# Refining a nanobody against a Noviherbaspirillum protein

The target is the beta-lactamase hydrolase-like protein phosphatase-like domain-containing protein from Noviherbaspirillum.

Target sequence: MTATVTPIDDKFCVAPQLRPEELADIARMGFRSVINNRPDGEGGAEQPQNALLESAASAAGIAYAYLPVNPRAIDQEAVDRMRKLVETLPTPILAFCRSGARSTALYRLAMEQAKGGQADV

Starting nanobody, numbered sequentially along the chain: EVQLVESGGGLVQAGGSLRLSCAASGFTISGDNLYWYRQAPGKEREWVAAIRGINYTLYADSVKGRFTISRDNSKNTVYLQMNSLKPEDTAVYYCNVRIPTGYRRDESYWGQGTQVTVSS

Computed backbone of the complex, before any changes:
Amino acid sequence: MTATVTPIDDKFCVAPQLRPEELADIARMGFRSVINNRPDGEGGAEQPQNALLESAASAAGIAYAYLPVNPRAIDQEAVDRMRKLVETLPTPILAFCRSGARSTALYRLAMEQAKGGQADV
Amino acid sequence: EVQLVESGGGLVQAGGSLRLSCAASGFTISGDNLYWYRQAPGKEREWVAAIRGINYTLYADSVKGRFTISRDNSKNTVYLQMNSLKPEDTAVYYCNVRIPTGYRRDESYWGQGTQVTVSS
């Protein structure tokens, strides 16, 4: 296990910012989908563009989704979109942002809604 | 037919070690996603460890640094080395394999489980 991939449960892990050249390794780790939660431009010129990561995922046979979320403004719409992605993408899923924290928060909120509908949101 | 048989469970004192085995038949385990789960009385089954892809290992936080998952392809067997056992590790331990059968479909096979009891 590398220090950059953190399991949340048996179907979902998080990581800090991925680079395009890492997508082949992500596939070899058995991940079938990647979710990018980091808006383009957030980390300036050093941050790989979403389009490049999507192309690298496609080349590696990994399903890919872009769901950019501002870490200071996780709203209900973002959580609903995350829930839909988690419910429809092939597992296991690797989600990333700058550190993995935003992806973790989104997943936990999405799973609470998916589990019960009890929160009605 | 796919069968998984766990063994190696038993009673052990806290701080002790056990090694569980999961012998597979009806398929070859190389290249598959292999998992250990456990279920304590009155609780839901929880994930413990996984090998995915080409030897990528993952652990739940509660066992990281104490448990090691491995496999021996020549014996078609998955292992769980459990060190520094705690009473909280008491559970029935299950081996699980997931075999992809399509886009978003896996077949999931489970063993019957082996009891691990850690006394304080």

Every structure and every effect on binding described here is predicted by computation, not measured.

## The CDR2 and CDR3 loops

Round 1 makes T57A and R104N in the starting nanobody, which serves as the first reference. Binder Thr57 has no stable contact with the target, while Arg104 in CDR3 hydrogen-bonds to the backbone of target Glu87 and Thr88. Predicted affinity is essentially unchanged, and neither mutation is kept. Asn104 retains the bond to target Thr88 and rests against Pro90, suggesting that a shorter, neutral hydrogen-bond donor can serve here.

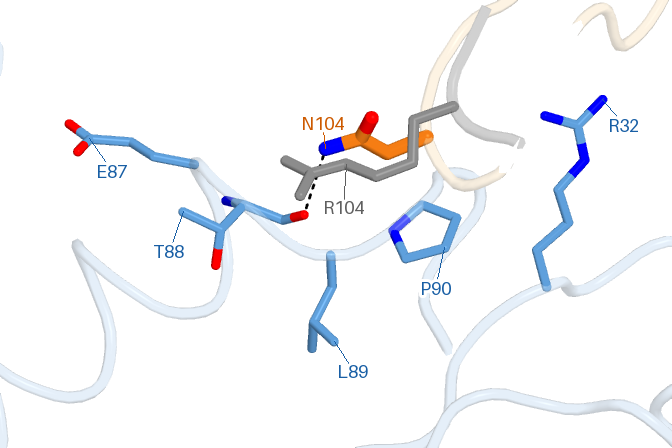
R104N is shown near target Glu87, Thr88 and Pro90, with the old side chain gray, the new one orange and target residues blue. Dashes in these pictures mark polar contacts in a single prediction; some don't hold up in repeat predictions, and the text doesn't count them.

Round 2 pairs R52P with R104H. Arg52 in CDR2 hydrogen-bonds to the backbone of target Asp10 and lies against Pro92, and binder Arg104 makes the backbone bonds just described. The variant ranks far worse and is discarded. It cannot be placed reliably on the target. Proline may distort CDR2 as well as remove the arginine's contacts, but its effect cannot be separated from that of the histidine.

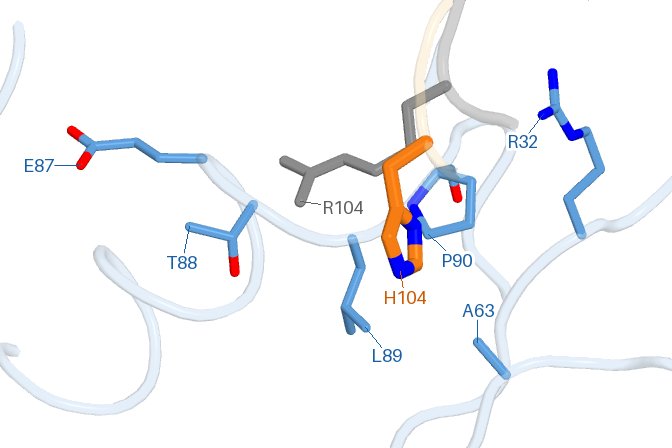
R104H is shown with target Glu87, Thr88, Leu89 and Pro90.

In round 3 the mutations are Y56R and R98V. Binder Tyr56 touches target Val5 and Met29, and binder Arg98 forms a salt bridge with target Asp10. Predicted affinity decreases sharply, so the reference stands. No dependable model of the complex emerges. Placing a charge beside nonpolar side chains could be costly, as could removing the salt bridge.

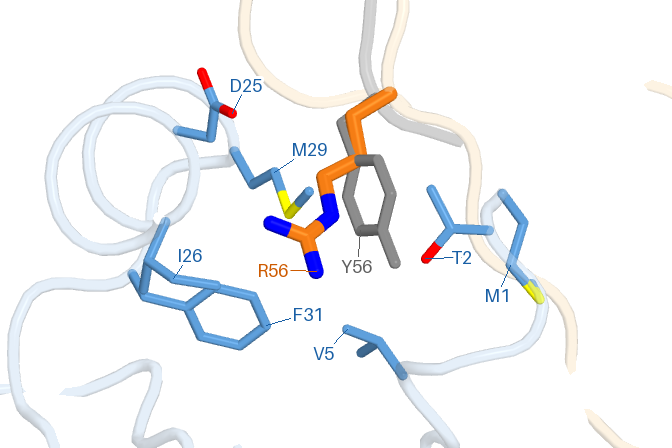
Y56R is overlaid on the reference pose near target Val5, Met29 and Phe31.

Round 4 combines Y59K and D106G. Binder Tyr59 only grazes target Pro7, whereas binder Asp106 forms a salt bridge with target Arg32. The pair is predicted to impair binding severely and is dropped. With the binding geometry now uncertain, the lost charge pair is a plausible cause, although the new lysine may contribute.

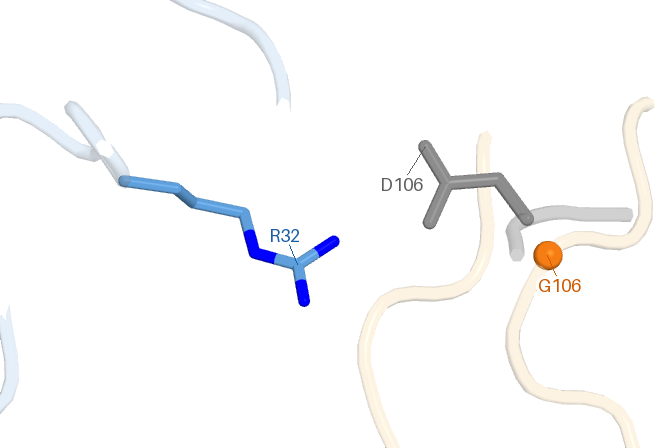
D106G is overlaid on the reference pose beside target Arg32.

## The surface around target Met29 and Pro92

Round 5 makes Y56F alone, removing the hydroxyl from the binder ring that meets target Val5 and Met29. This variant is predicted to bind more tightly and becomes the reference. Phe56 keeps both contacts and adds target Phe31, although binder Ile54 loses its backbone hydrogen bond with target Arg28. A wholly nonpolar ring probably suits this hydrophobic patch because it has no hydroxyl to pull away from water.

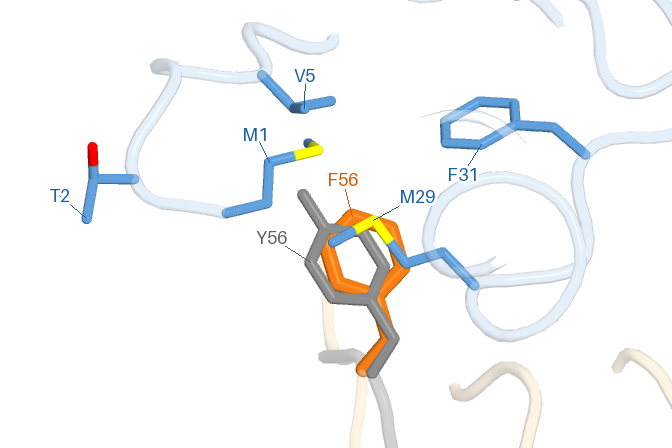
Y56F is shown with target Val5, Met29 and Phe31.

Round 6 applies the same substitution in CDR1, as Y35F. Binder Tyr35 lies against target Asp10. The modelled interface deteriorates greatly, and the tyrosine stays. The variant has no well-defined placement on the target. The hydroxyl may matter beside a charged aspartate, but Tyr35 shows no hydrogen bond to the target, so the contacts do not explain the size of the loss.

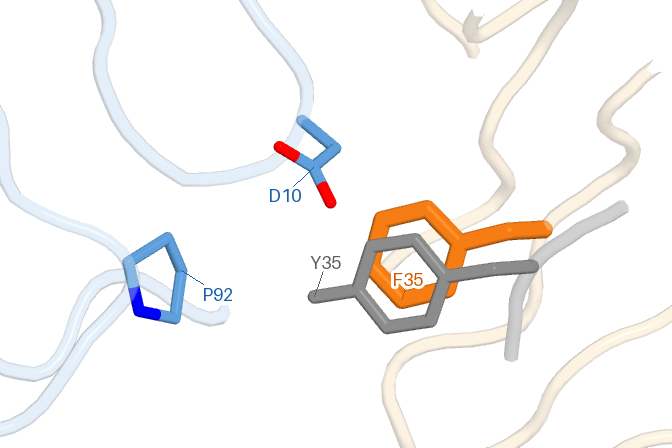
Y35F is shown with target Asp10 and Pro92.

Round 7 introduces R52W and T101I. Binder Arg52 bonds to the backbone of target Asp10 and touches Met29 and Pro92, while Thr101 in CDR3 makes no lasting contact. Predicted affinity increases, and both mutations enter the reference. Trp52 sits against target Cys13, Phe31 and Pro92, and Ile101 still has no steady partner.

Elsewhere, binder Ile54 regains its backbone bond and packing with target Arg28, binder Arg98 is no longer close to the like charge of target Lys11, and binder Trp47 loses contact with target Pro7. A broad indole covering nonpolar surface is the likeliest source of the gain, though neither mutation is tested alone.

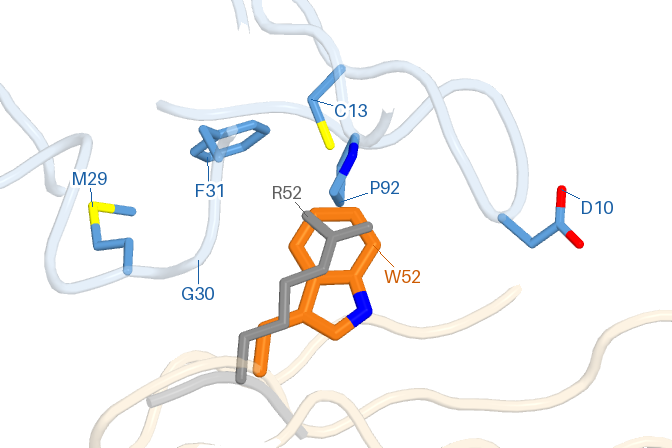
R52W is shown with target Asp10, Cys13, Phe31 and Pro92.

## CDR2 and the helices at target Arg28 and Thr88

Round 8 tests N55D at a CDR2 position with no persistent target contact. The variant ranks about the same and is not adopted. Asp55 also stays free of the target, which probably explains why the added charge matters little.

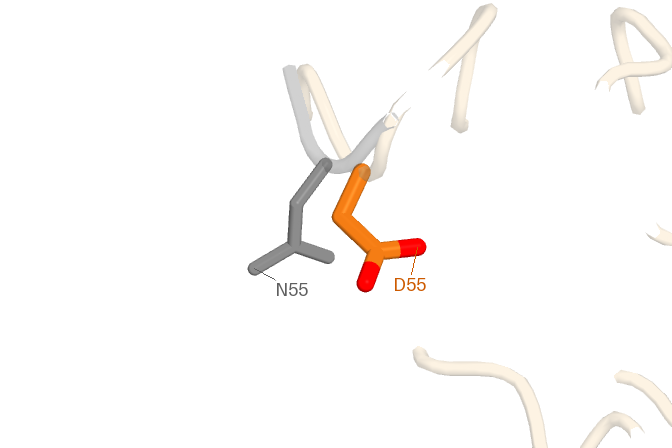
N55D is shown with no target residue close enough to draw.

Round 9 joins I54Y with R104N. Binder Ile54 touches target Arg28 and shares a backbone hydrogen bond with it. Binder Arg104 now bonds to the backbone of target Thr88 and lies along Thr88, Leu89 and Pro90. Predicted binding holds level, and the reference is retained. Tyr54 reproduces the isoleucine's contacts, as is reasonable for an interaction made partly through the backbone. Asn104 gives up target Leu89 but keeps the Thr88 bond and the packing with Thr88 and Pro90, which appears sufficient.

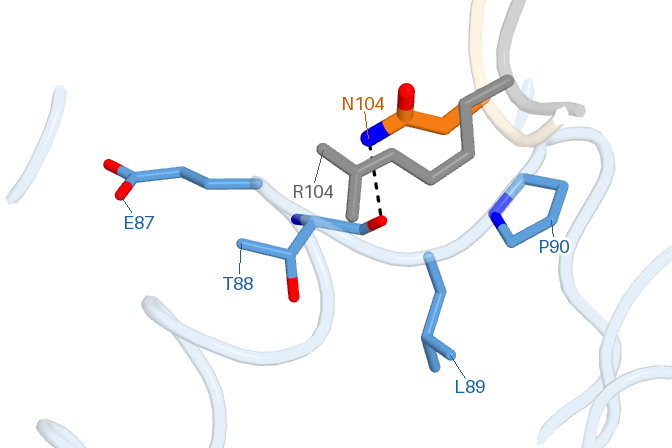
R104N is shown with target Glu87, Thr88, Leu89 and Pro90.

## The CDR1 and CDR3 loops

Round 10 makes N33D and R98F. Asn33 in CDR1 brushes target Gly30 and Pro92, and binder Arg98 supplies the salt bridge to target Asp10. The variant is predicted to bind much more weakly and is set aside. Its position on the target is unresolved. Phenylalanine cannot replace the charge pair, but the new aspartate could also be responsible.

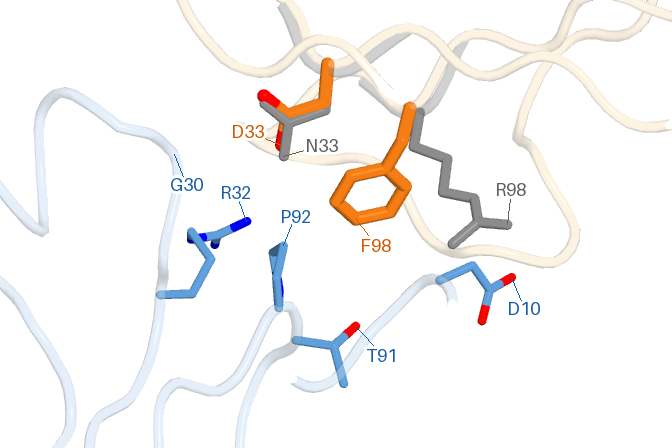
R98F and N33D are overlaid on the reference pose near target Asp10, Gly30 and Pro92.

Round 11 makes only N33W, enlarging the binder residue that lightly meets target Gly30 and Pro92. It ranks far worse, so Asn33 remains. There is no trustworthy complex from which to read new contacts. One possibility is that tryptophan is too bulky, since a light contact need not mean there is room to spare.

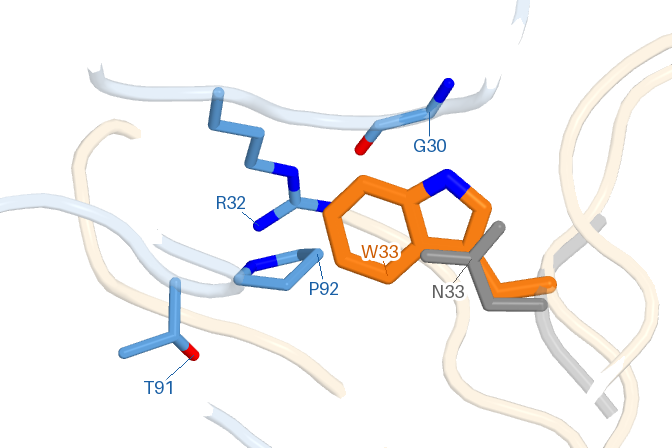
N33W is shown with target Gly30, Arg32, Thr91 and Pro92.

Round 12 brings together Y35L and Y103W. Binder Tyr35 contacts target Asp10, and binder Tyr103 rests on target Pro90. The modelled interface deteriorates, and both mutations are rejected. Leu35 scarcely reaches Asp10, while Trp103 adds target Ala63 to its Pro90 contact and binder Trp52 gains target Lys11. In light of round 6, losing Tyr35 probably outweighs these additions, although this pair cannot establish that.

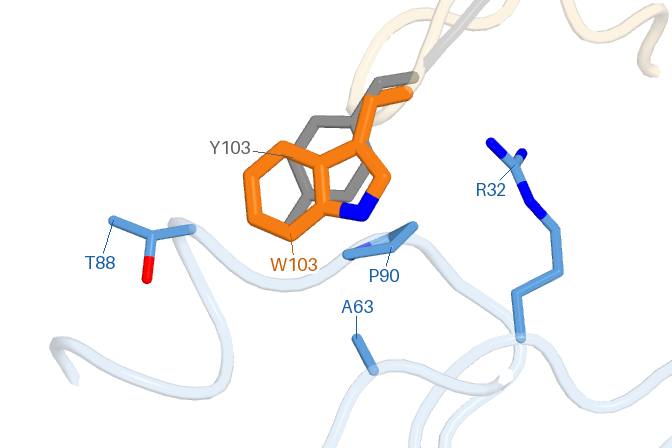
Y103W is shown with target Arg32, Ala63, Thr88 and Pro90.

In round 13, R98Y alone replaces the binder's salt-bridge partner for target Asp10. Predicted affinity decreases greatly, and the reference is unchanged. Tyr98 leans on target Lys11 instead, and binder Trp47 recovers target Pro7. This single mutation isolates position 98 and suggests that added packing cannot make up for the salt bridge, consistent with the valine and phenylalanine variants.

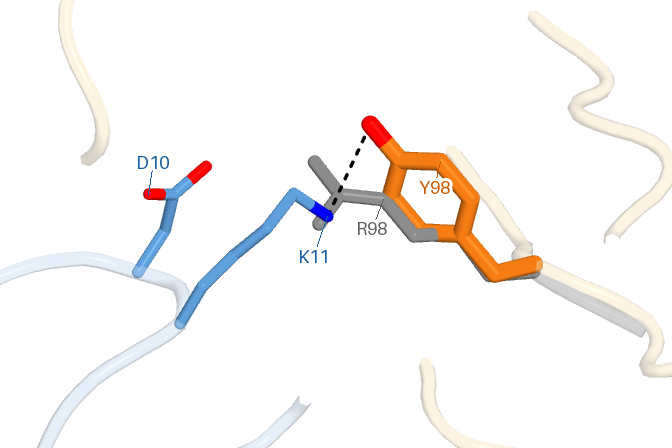
R98Y is shown with target Asp10 and Lys11.

Round 14 makes R104D, changing the binder residue that bonds to the backbone of target Thr88 and touches Thr88 through Pro90. The mutation is predicted to impair binding greatly and is not kept. Asp104 has only marginal contact with target Thr88 and Pro90. Backbone carbonyls at the end of a helix tend to welcome hydrogen-bond donors and repel negative charge, which could explain why asparagine is tolerated here and aspartate is not.

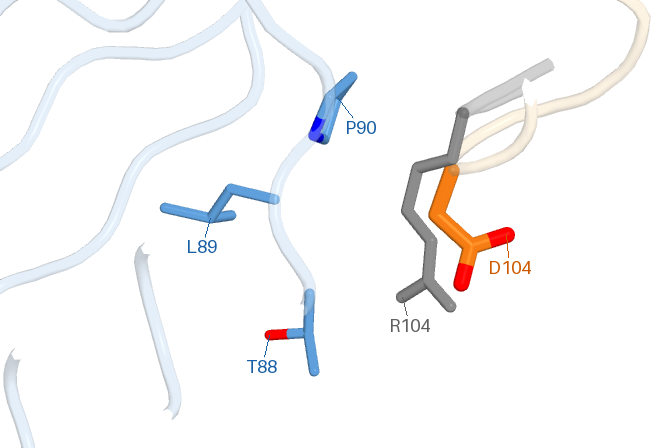
R104D is shown with target Thr88, Leu89 and Pro90.

## The strand at target Pro7

Round 15 tries L58I in CDR2, where Leu58 lies against target Pro7. The modelled interface is about as good as before, and the mutation is not carried forward. Ile58 makes the same contact, as might be expected from a side chain of similar size and hydrophobicity.

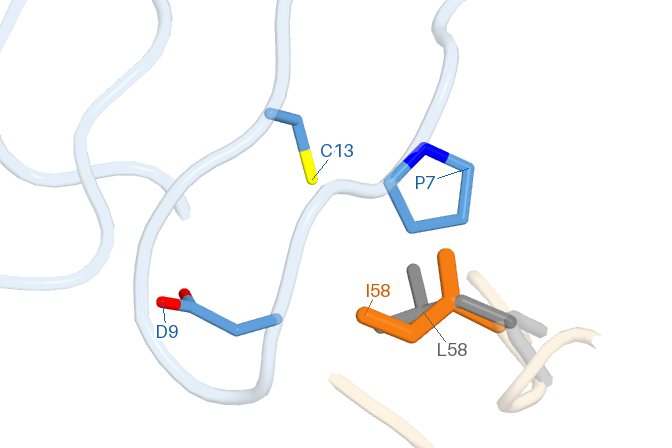
L58I is shown with target Pro7, Asp9 and Cys13.

Round 16 tries L58P at that same contact between binder Leu58 and target Pro7. The variant ranks better and becomes the reference. Pro58 still meets Pro7, while binder Trp52 gains target Lys11 and binder Phe56 gains target Cys13. Because the added contacts belong to its neighbours, proline may act by restraining the backbone and settling the aromatic rings against the target.

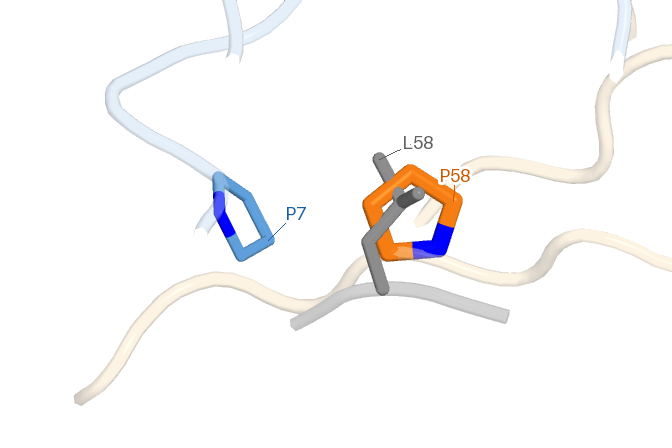
L58P is shown beside target Pro7.

## Contacts at target Arg28, Phe31 and Thr88

Round 17 makes I54T, where binder Ile54 touches target Arg28 and pairs with its backbone. Predicted affinity hardly moves, so isoleucine stays. Thr54 preserves the backbone pairing and trades the packing for a side-chain hydrogen bond to the Arg28 backbone, apparently an even exchange.

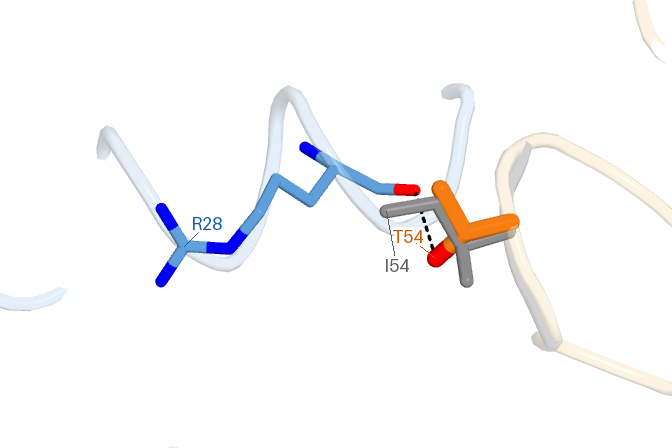
I54T is shown beside target Arg28.

Round 18 combines W52I and R104N. Binder Trp52 contacts target Asp10, Lys11, Cys13, Phe31 and Pro92. Binder Arg104 now hydrogen-bonds to the target backbone from Val86 through Leu89 and lies along Glu87 through Pro90. The variant is predicted to bind far more weakly and is discarded. No reliable binding arrangement is found. The earlier tolerance of R104N points toward loss of the large indole, but the arginine has more extensive contacts in this reference, so both mutations may matter.

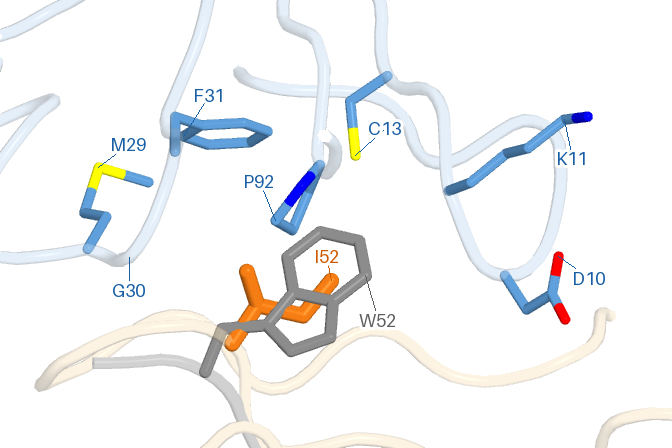
W52I is overlaid on the reference pose near target Asp10, Lys11, Cys13, Phe31 and Pro92.

## The whole interface

The best design is the reference from round 16. It carries R52W, Y56F, L58P and T101I, and ranks far better than the starting nanobody, with a confidently predicted interface.

Final sequence: EVQLVESGGGLVQAGGSLRLSCAASGFTISGDNLYWYRQAPGKEREWVAAIWGINFTPYADSVKGRFTISRDNSKNTVYLQMNSLKPEDTAVYYCNVRIPIGYRRDESYWGQGTQVTVSS

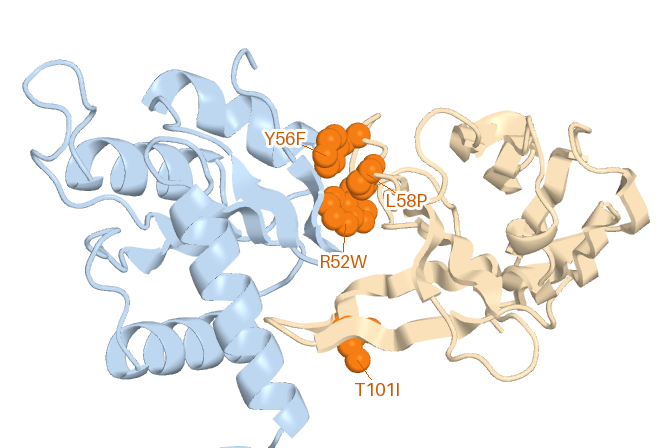
The final complex is shown with the target pale blue, the binder pale orange and the side chains that differ from the start as orange spheres.

The predictions favor a nonpolar CDR2 face: tryptophan at binder position 52 against target Cys13, Phe31 and Pro92, phenylalanine at 56 against target Val5, Cys13, Met29 and Phe31, and proline at 58 against target Pro7. They also favor keeping the partners of target Asp10, namely binder Arg98 for the salt bridge, Tyr37 for a hydrogen bond, and Tyr35 and Trp47 for packing, although Tyr37 and Trp47 are never varied. Binder Asp106 complements target Arg32, and position 104 appears to need a hydrogen-bond donor for the target backbone near Thr88. Binder positions 54 and 55 tolerate the substitutions tried.

The predictions disfavor replacing binder Arg98 or Tyr35, placing tryptophan at 33, or putting a negative charge at 104. Paired mutations also argue, less directly, against proline or isoleucine at 52, arginine at 56 and removal of the acidic side chain at 106.